# Swaps in a minibinder against a Pseudomonadota sensor protein

Target, a sensor protein from Pseudomonadota: MAHHHHHHMGTLEAQTQGPGSMSFRVIEREPRAQRVALQLVAIVKLTRTALLYSDPDLRRALLQDLESNEGVRVYPREKTDKFKLQPDESVNRLIEHDIRSRLGDDTVIAQSVNDIPGVWISFKIDDDDYWVALDRDQLDTVTG

Starting binder: MKKYLKKIFIEVLKPMLKKLLSFFNKDFKDLFEKILKAEDLSFDDLKKKSKKFLKKFKKEYSDFESEEFKKIIKDLEDILD

A model of the two together, with the target as the first chain:
Amino acid sequence: MAHHHHHHMGTLEAQTQGPGSMSFRVIEREPRAQRVALQLVAIVKLTRTALLYSDPDLRRALLQDLESNEGVRVYPREKTDKFKLQPDESVNRLIEHDIRSRLGDDTVIAQSVNDIPGVWISFKIDDDDYWVALDRDQLDTVTG
Amino acid sequence: MKKYLKKIFIEVLKPMLKKLLSFFNKDFKDLFEKILKAEDLSFDDLKKKSKKFLKKFKKEYSDFESEEFKKIIKDLEDILD
């Protein structure tokens, strides 16, 4: 088996029974990275919309349910907030690119804010800045 | 995660659709129960069906001149994207 290239094309001609190891790792990372990005975008957009359109009582119950079941927390973002960006790795670049393409180029994605670890994503409503925060283990990184 | 996202989506979608339909004295319960059947759909199918409904609704009421209406449409499109 001389050479395999397999990018999201489904069944490939086997390299001794499969694609090359480089192609395999790229394929595995891209679909998982896209799933993670789409989950995060959905959480942020729905959280933002809940703040915009829900009655205060319904909004509070919804945000509590998100925290209880998905571990999603919402905070005002302050100008003095300190955040630590995610490591500069290929999978993180893919995820952040997908998030910014959907939520805006000025979106901040962080692995901690004020020394609180997690997945932190910024968003805006008019002139008001916010964070959505969730525990890293709440992402669909383990497909059940 | 997908089950919880569907639940939250429905709870946001309800007030937005109620407000949108109120411009035209249309009943939200009929839409939700008869057209969307949100309780029976997966999250992906619910999004797809809601998107299809919104596209038809926009076309039918494209000449309605309300900035509030236009904002709700834009925000619905954003969460359906």

All structures and binding effects here were computed, not measured, and may be mistaken.

## Helices 1 and 4 of the binder

The first mutant combined Glu11Ser, Pro15Ala, Lys71Asp and Asp81Asn, and its predicted binding was weaker than that of the starting design, which remained the incumbent (the best so far). All four original residues had only grazed the target. Binder Ser11 now rested against target Leu62, and binder Lys19 against target Tyr53, while Asn81 gave up a faint contact with target Lys45. These changes did not explain the loss.

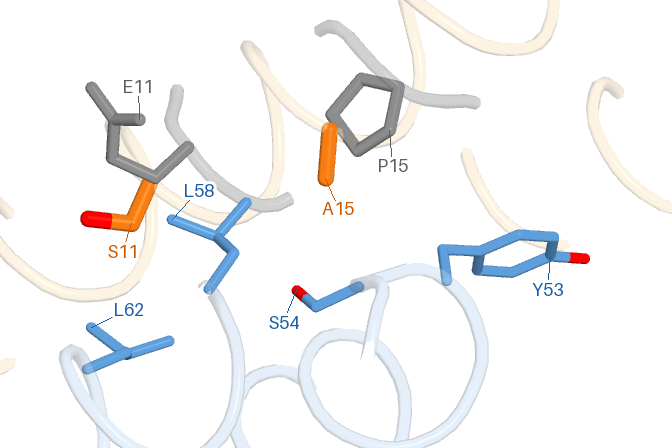
Glu11Ser and Pro15Ala near target Tyr53, Ser54, Leu58 and Leu62, with old side chains gray, new ones orange and target residues blue. Only one of the repeated predictions is pictured each time, with dashes for its possible hydrogen bonds; the discussion ignores those that don't recur across predictions.

Val12Ile, Pro15Phe, Ile72Val and Asp78Asn together were computed to be highly unfavorable. In the incumbent, Val12 lay against target Thr49 and Ala50, Ile72 met target Tyr53, and Asp78 formed a salt bridge with target Lys45. The mutant could not be placed reliably, so crowding along helix 1 and loss of the charge pair were only possible causes.

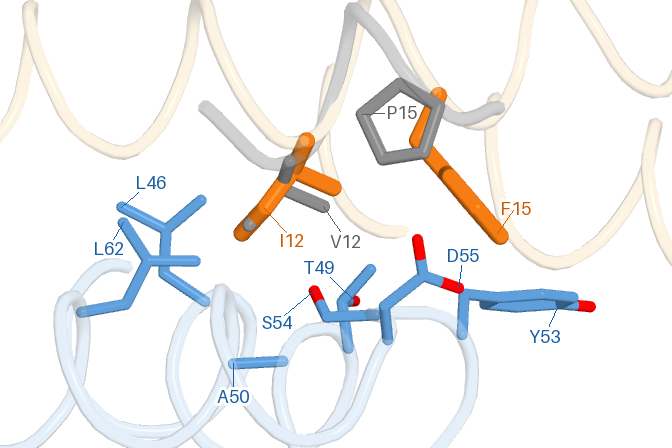
Val12Ile and Pro15Phe with target Leu46, Thr49, Ala50 and Tyr53.

Pairing Leu5Pro with Val12Ile weakened predicted binding. Binder Ile12 kept valine's partners and added target Leu46, and binder Ile79 reached target Lys45, but Pro5 lost leucine's contact with target Ala42. Proline also lacks the backbone NH that helices use for hydrogen bonding, making it a plausible cause, though neither swap was tested alone.

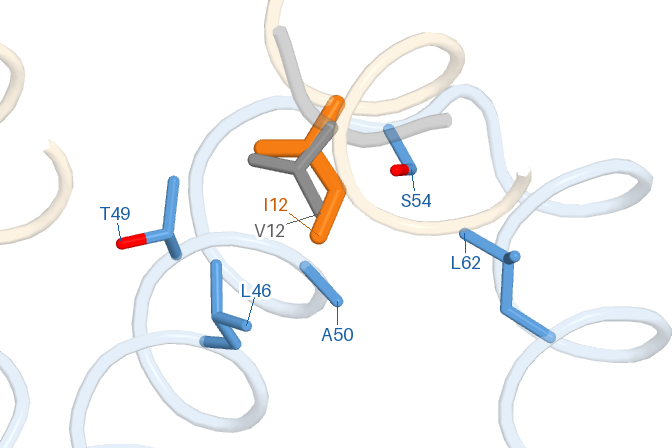
Val12Ile with target Leu46, Thr49 and Ala50.

With Tyr4Phe, Ile8Val, Pro15Asn and Met16Phe, predicted binding was much weaker. The incumbent's Tyr4 had touched target Asn69 and Glu70, its Ile8 target Leu46, Leu62 and Leu66, and its Met16 target Thr49 and Tyr53. Much of helix 1's contact face changed at once, and no trustworthy model of the complex emerged to show which swap mattered.

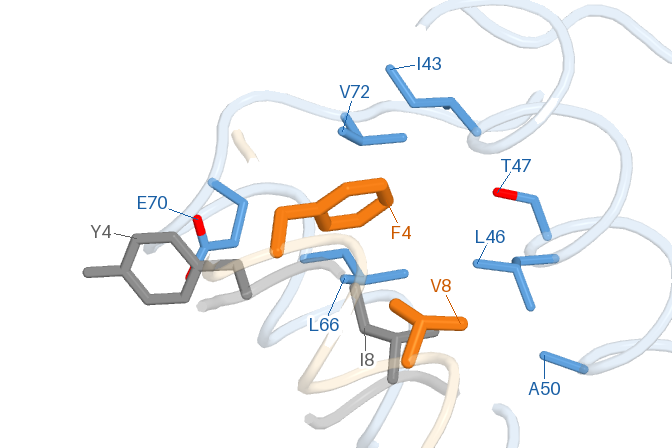
Tyr4Phe and Ile8Val with target Ile43, Leu46, Leu66 and Glu70.

## Around target Tyr53

Asp75Tyr alone was computed to be very unfavorable. Binder Asp75, on helix 4, had lain against target Tyr53 and hydrogen-bonded to it. The mutant's placement was uncertain, but a bulky ring probably could not reproduce the geometry of that short polar side chain.

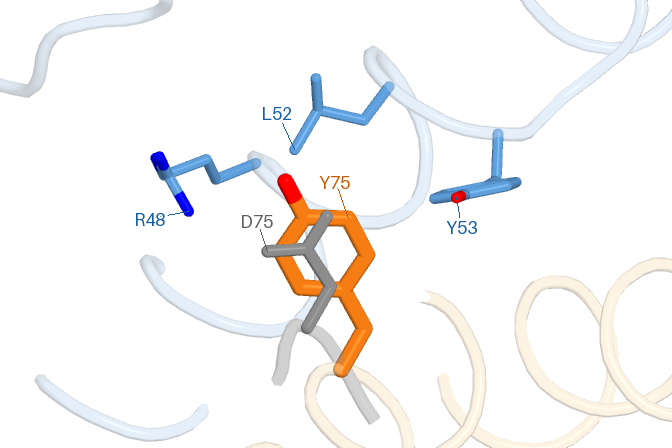
Asp75Tyr with target Arg48, Leu52 and Tyr53.

Pro15Ile alone strengthened predicted binding, and this mutant became the incumbent. Proline had only brushed target Tyr53, whereas isoleucine settled against both that ring and target Leu58. Binder Met1 also gained target Gln138, and binder Lys19 gained target Tyr53. The swap probably covered more nonpolar surface, and removing a proline may have steadied helix 1.

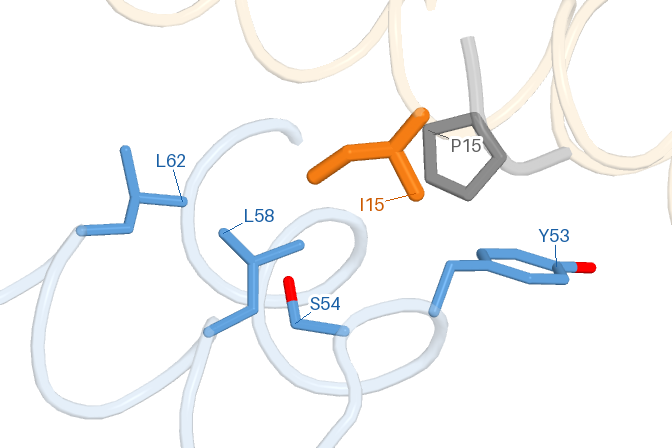
Pro15Ile with target Tyr53, Ser54, Leu58 and Leu62.

## The N-terminal turns of helix 1

Predicted binding for Leu5Gln was weaker than for the new incumbent. Leucine had fitted against target Ala42 and Ile43, while glutamine only skimmed these and target Gln39 and Leu46. A polar amide appeared to be a poor match for this largely hydrophobic patch.

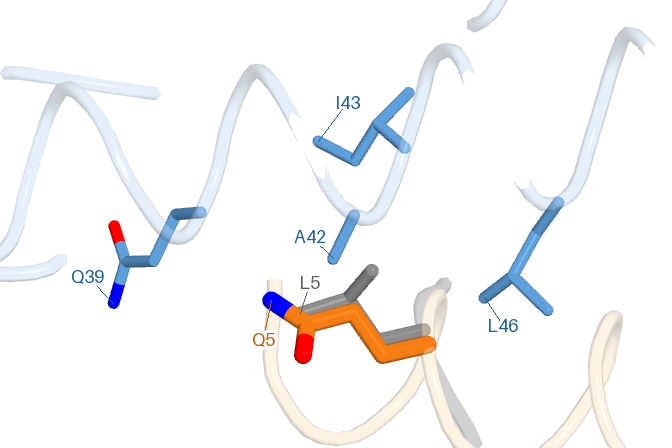
Leu5Gln with target Gln39, Ala42, Ile43 and Leu46.

A mutant carrying Tyr4Lys, Ile8Val, Glu11Asp and Lys19Thr had far weaker predicted binding. In this incumbent, Tyr4 nestled among target Ile43, Leu66, Glu70 and Val72 and hydrogen-bonded to target Thr47. Binder Ile8 met target Leu46 and Leu66, and binder Lys19 met target Tyr53. Putting a charge in the ring's mostly nonpolar site may have been costly, but with four swaps and no dependable structure the cause stayed open.

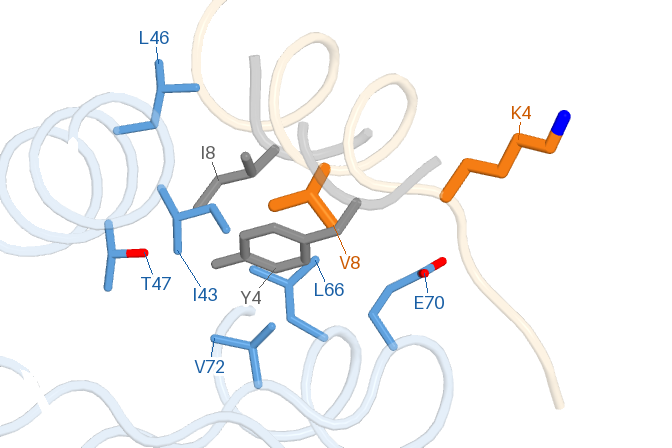
Ile8Val and Tyr4Lys, overlaid on the incumbent's pose, with target Ile43, Leu46, Thr47 and Leu66.

Leu5Lys with Lys7Arg was computed to be unfavorable. Arg7 kept the salt bridge to target Asp65 and added one to target Glu70. Lys5, however, made only glancing contact with target Ala42, Ile43 and Leu46, and binder Ile15 lost target Leu58. As with glutamine, looser packing at position 5 was a likely cost.

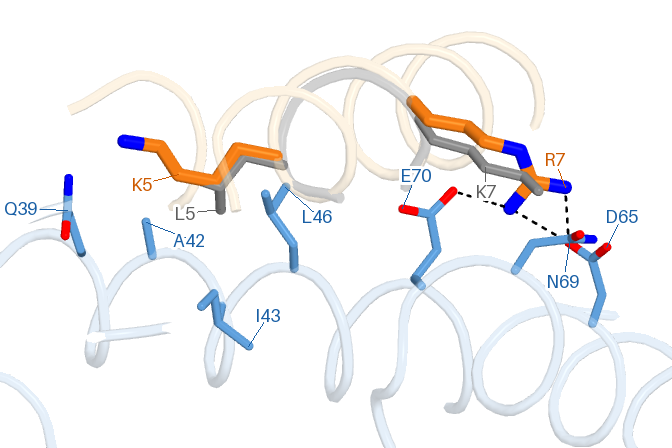
Lys7Arg and Leu5Lys with target Ala42, Ile43, Asp65 and Glu70.

Tyr4Trp plus Lys71Phe gave weaker predicted binding. Tryptophan retained target Ile43, Leu66 and Glu70 but lost Val72 and the hydrogen bond to Thr47, while Phe71 scarcely reached target Tyr53. Binder Asp75 gained a salt bridge to target Arg48, and binder Asp78 a backbone hydrogen bond with target Lys45. These gains did not compensate, suggesting that tyrosine's shape and hydroxyl mattered.

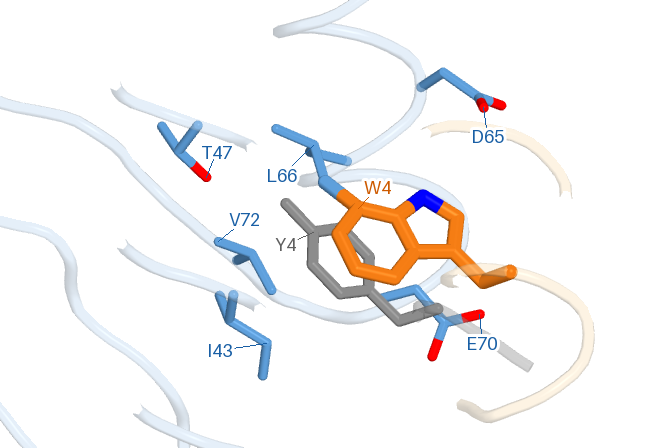
Tyr4Trp with target Ile43, Thr47, Leu66, Glu70 and Val72.

## Along the target helix from Gln39 to Tyr53

Ile15Leu with Ile72Thr was computed to be favorable, and both swaps were carried forward. Leu15 stayed on target Tyr53 but exchanged target Leu58 for Ala50 and Ser54. Thr72 touched target Tyr53 as isoleucine had. Leucine suits a helix better than β-branched isoleucine and may have fitted this site better, although either swap could have supplied the gain.

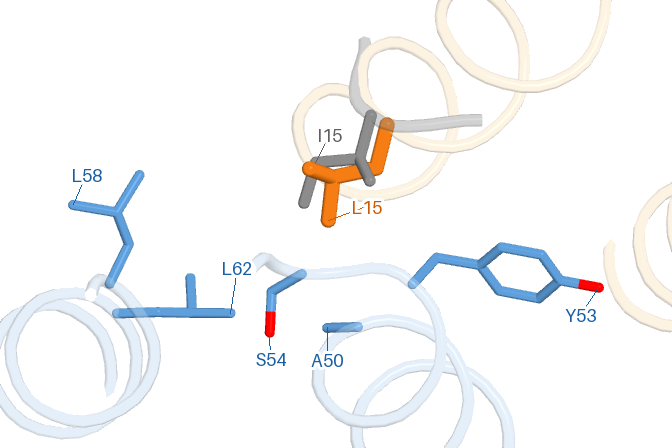
Ile15Leu with target Ala50, Tyr53, Ser54 and Leu58.

Leu5Phe, Leu15Pro, Leu31Val and Thr72Ile made predicted binding much weaker. Back at position 15, proline kept only target Tyr53, and binder Val12 lost target Leu46. Phe5 traded target Ala42 for Gln39 and Leu46. Ile72 still met target Tyr53, and position 31 had no lasting target contact either way. Proline's return probably contributed, given the earlier benefit of replacing it.

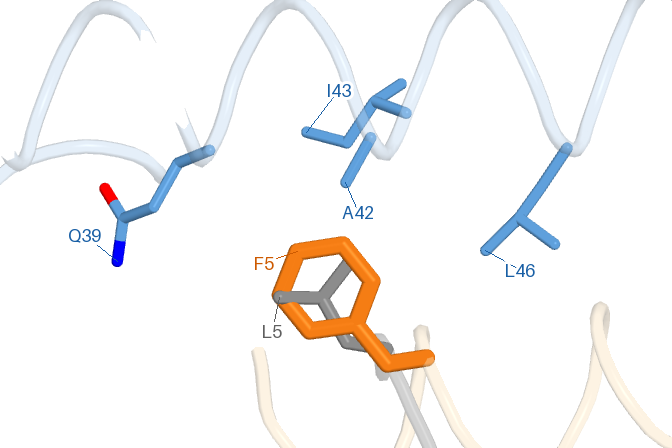
Leu5Phe with target Gln39, Ala42, Ile43 and Leu46.

Combining Ile8Val, Met16Val, Glu33Lys and Ile79Val gave stronger predicted binding and a new incumbent. Val8 kept target Leu46 and Leu66 but released Thr47, Val16 kept target Tyr53 but released Thr49, and Val79 added target Lys45 to Leu46 and Thr49. Position 33 stayed out of contact. Binder Lys7 now lay against target Leu66, and binder Glu11 against target Leu62, so smaller side chains may have let the helices sit closer. No single swap could be credited, and Ile8Val had also appeared in two mutants predicted to bind far more weakly.

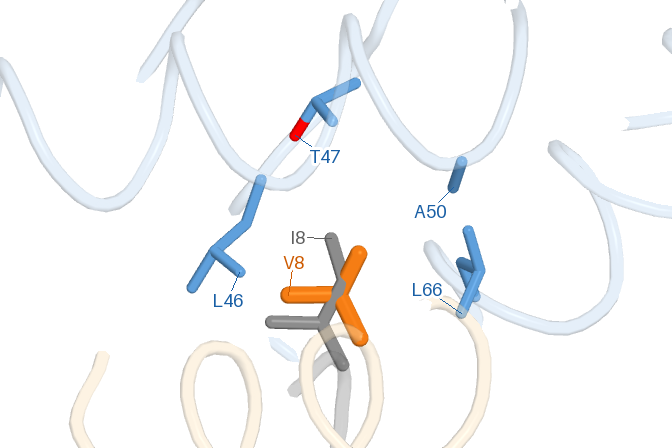
Ile8Val with target Leu46, Thr47, Ala50 and Leu66.

## The rim of the interface and the Tyr53 site

Met1Leu with Glu11Ile left predicted binding about the same, so the incumbent stayed. Leu1 held on to target Ile43 and Leu134 and exchanged Gln39 for Gln138. Ile11 touched target Leu62 just as glutamate had. Both positions seemed tolerant, unless opposing effects had cancelled.

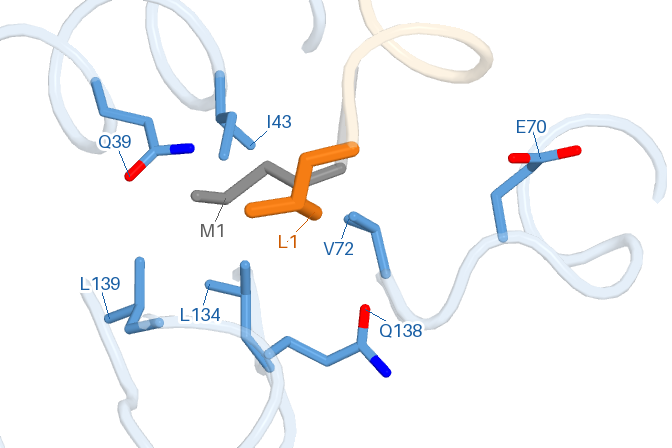
Met1Leu with target Gln39, Ile43, Leu134 and Gln138.

Lys7Ile and Leu15Met were jointly computed to be strongly unfavorable. Lys7 had stretched along target Asp65 and Leu66 and hydrogen-bonded to the Asp65 backbone. Isoleucine kept none of this, and binder Glu11 lost target Leu62. Because Met15 retained leucine's partners, the missing lysine was the likelier cause.

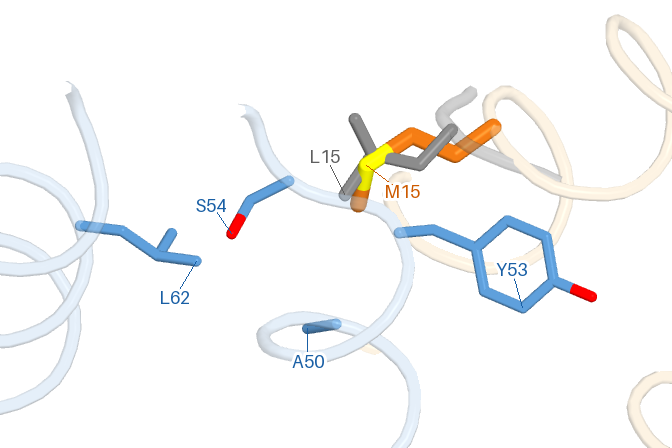
Leu15Met with target Ala50, Tyr53, Ser54 and Leu62.

For Phe9Tyr, Lys19Leu, Thr72Leu and Asp75Asn, predicted binding came out weaker. Tyr9 added target Ala42 and Ile43 to Leu46, Leu19 added target Ala50, and Leu72 stayed on target Tyr53. Asn75 hydrogen-bonded to target Thr49 instead of Tyr53. The binder also shifted: its Met1 left target Ile43 and Leu134, and its Tyr4 left target Ile43 while gaining Gln138, Leu139 and a hydrogen bond to the Asp135 backbone. The new contacts apparently did not repay those displaced.

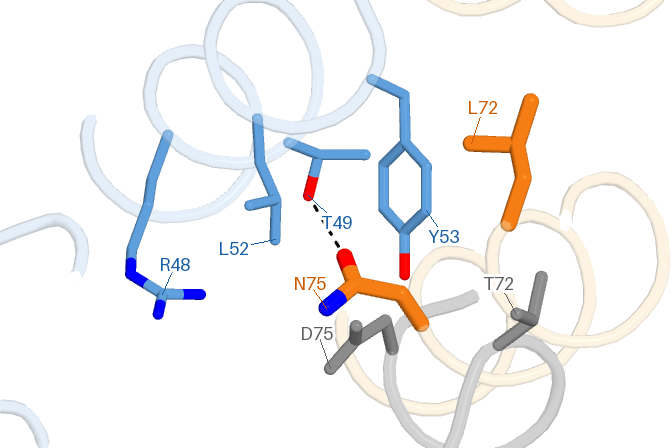
Asp75Asn and Thr72Leu with target Arg48, Thr49, Leu52 and Tyr53.

## The whole interface

The best design carried Ile8Val, Pro15Leu, Met16Val, Glu33Lys, Ile72Thr and Ile79Val. Its predicted binding was far stronger than the starting design's, and its interface was modelled with confidence.

Final binder: MKKYLKKVFIEVLKLVLKKLLSFFNKDFKDLFKKILKAEDLSFDDLKKKSKKFLKKFKKEYSDFESEEFKKTIKDLEDVLD

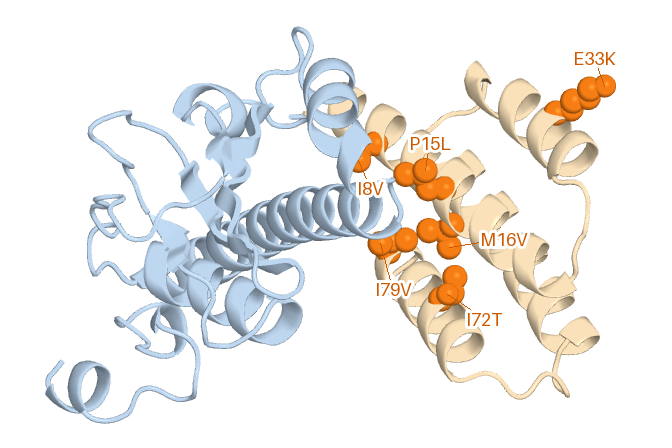
The final complex, with the target pale blue, the binder pale orange and side chains that differ from the start as orange spheres.

The predictions favored a binder helix with a stripe of modest aliphatic side chains: Leu5 on target Ala42 and Ile43, Val8 and Val12 around target Leu46, and Leu15 and Val16 at target Tyr53. Binder Phe9 and Val79 also covered target Leu46. Single swaps gave the clearest evidence, favoring leucine over glutamine at position 5, isoleucine over proline at 15, and aspartate over tyrosine at 75.

Around that stripe, the predictions favored keeping specific polar partners: Tyr4 for target Thr47, Lys7 for target Asp65, Asp75 for target Tyr53 and, less certainly, Asp78 for target Lys45. The choices to avoid were proline within helix 1, a polar or charged residue at position 5, a bulky ring at 75, and probably a short nonpolar residue at 7 or a replacement for Tyr4. Extra bulk or extra salt bridges did not ensure stronger predicted binding.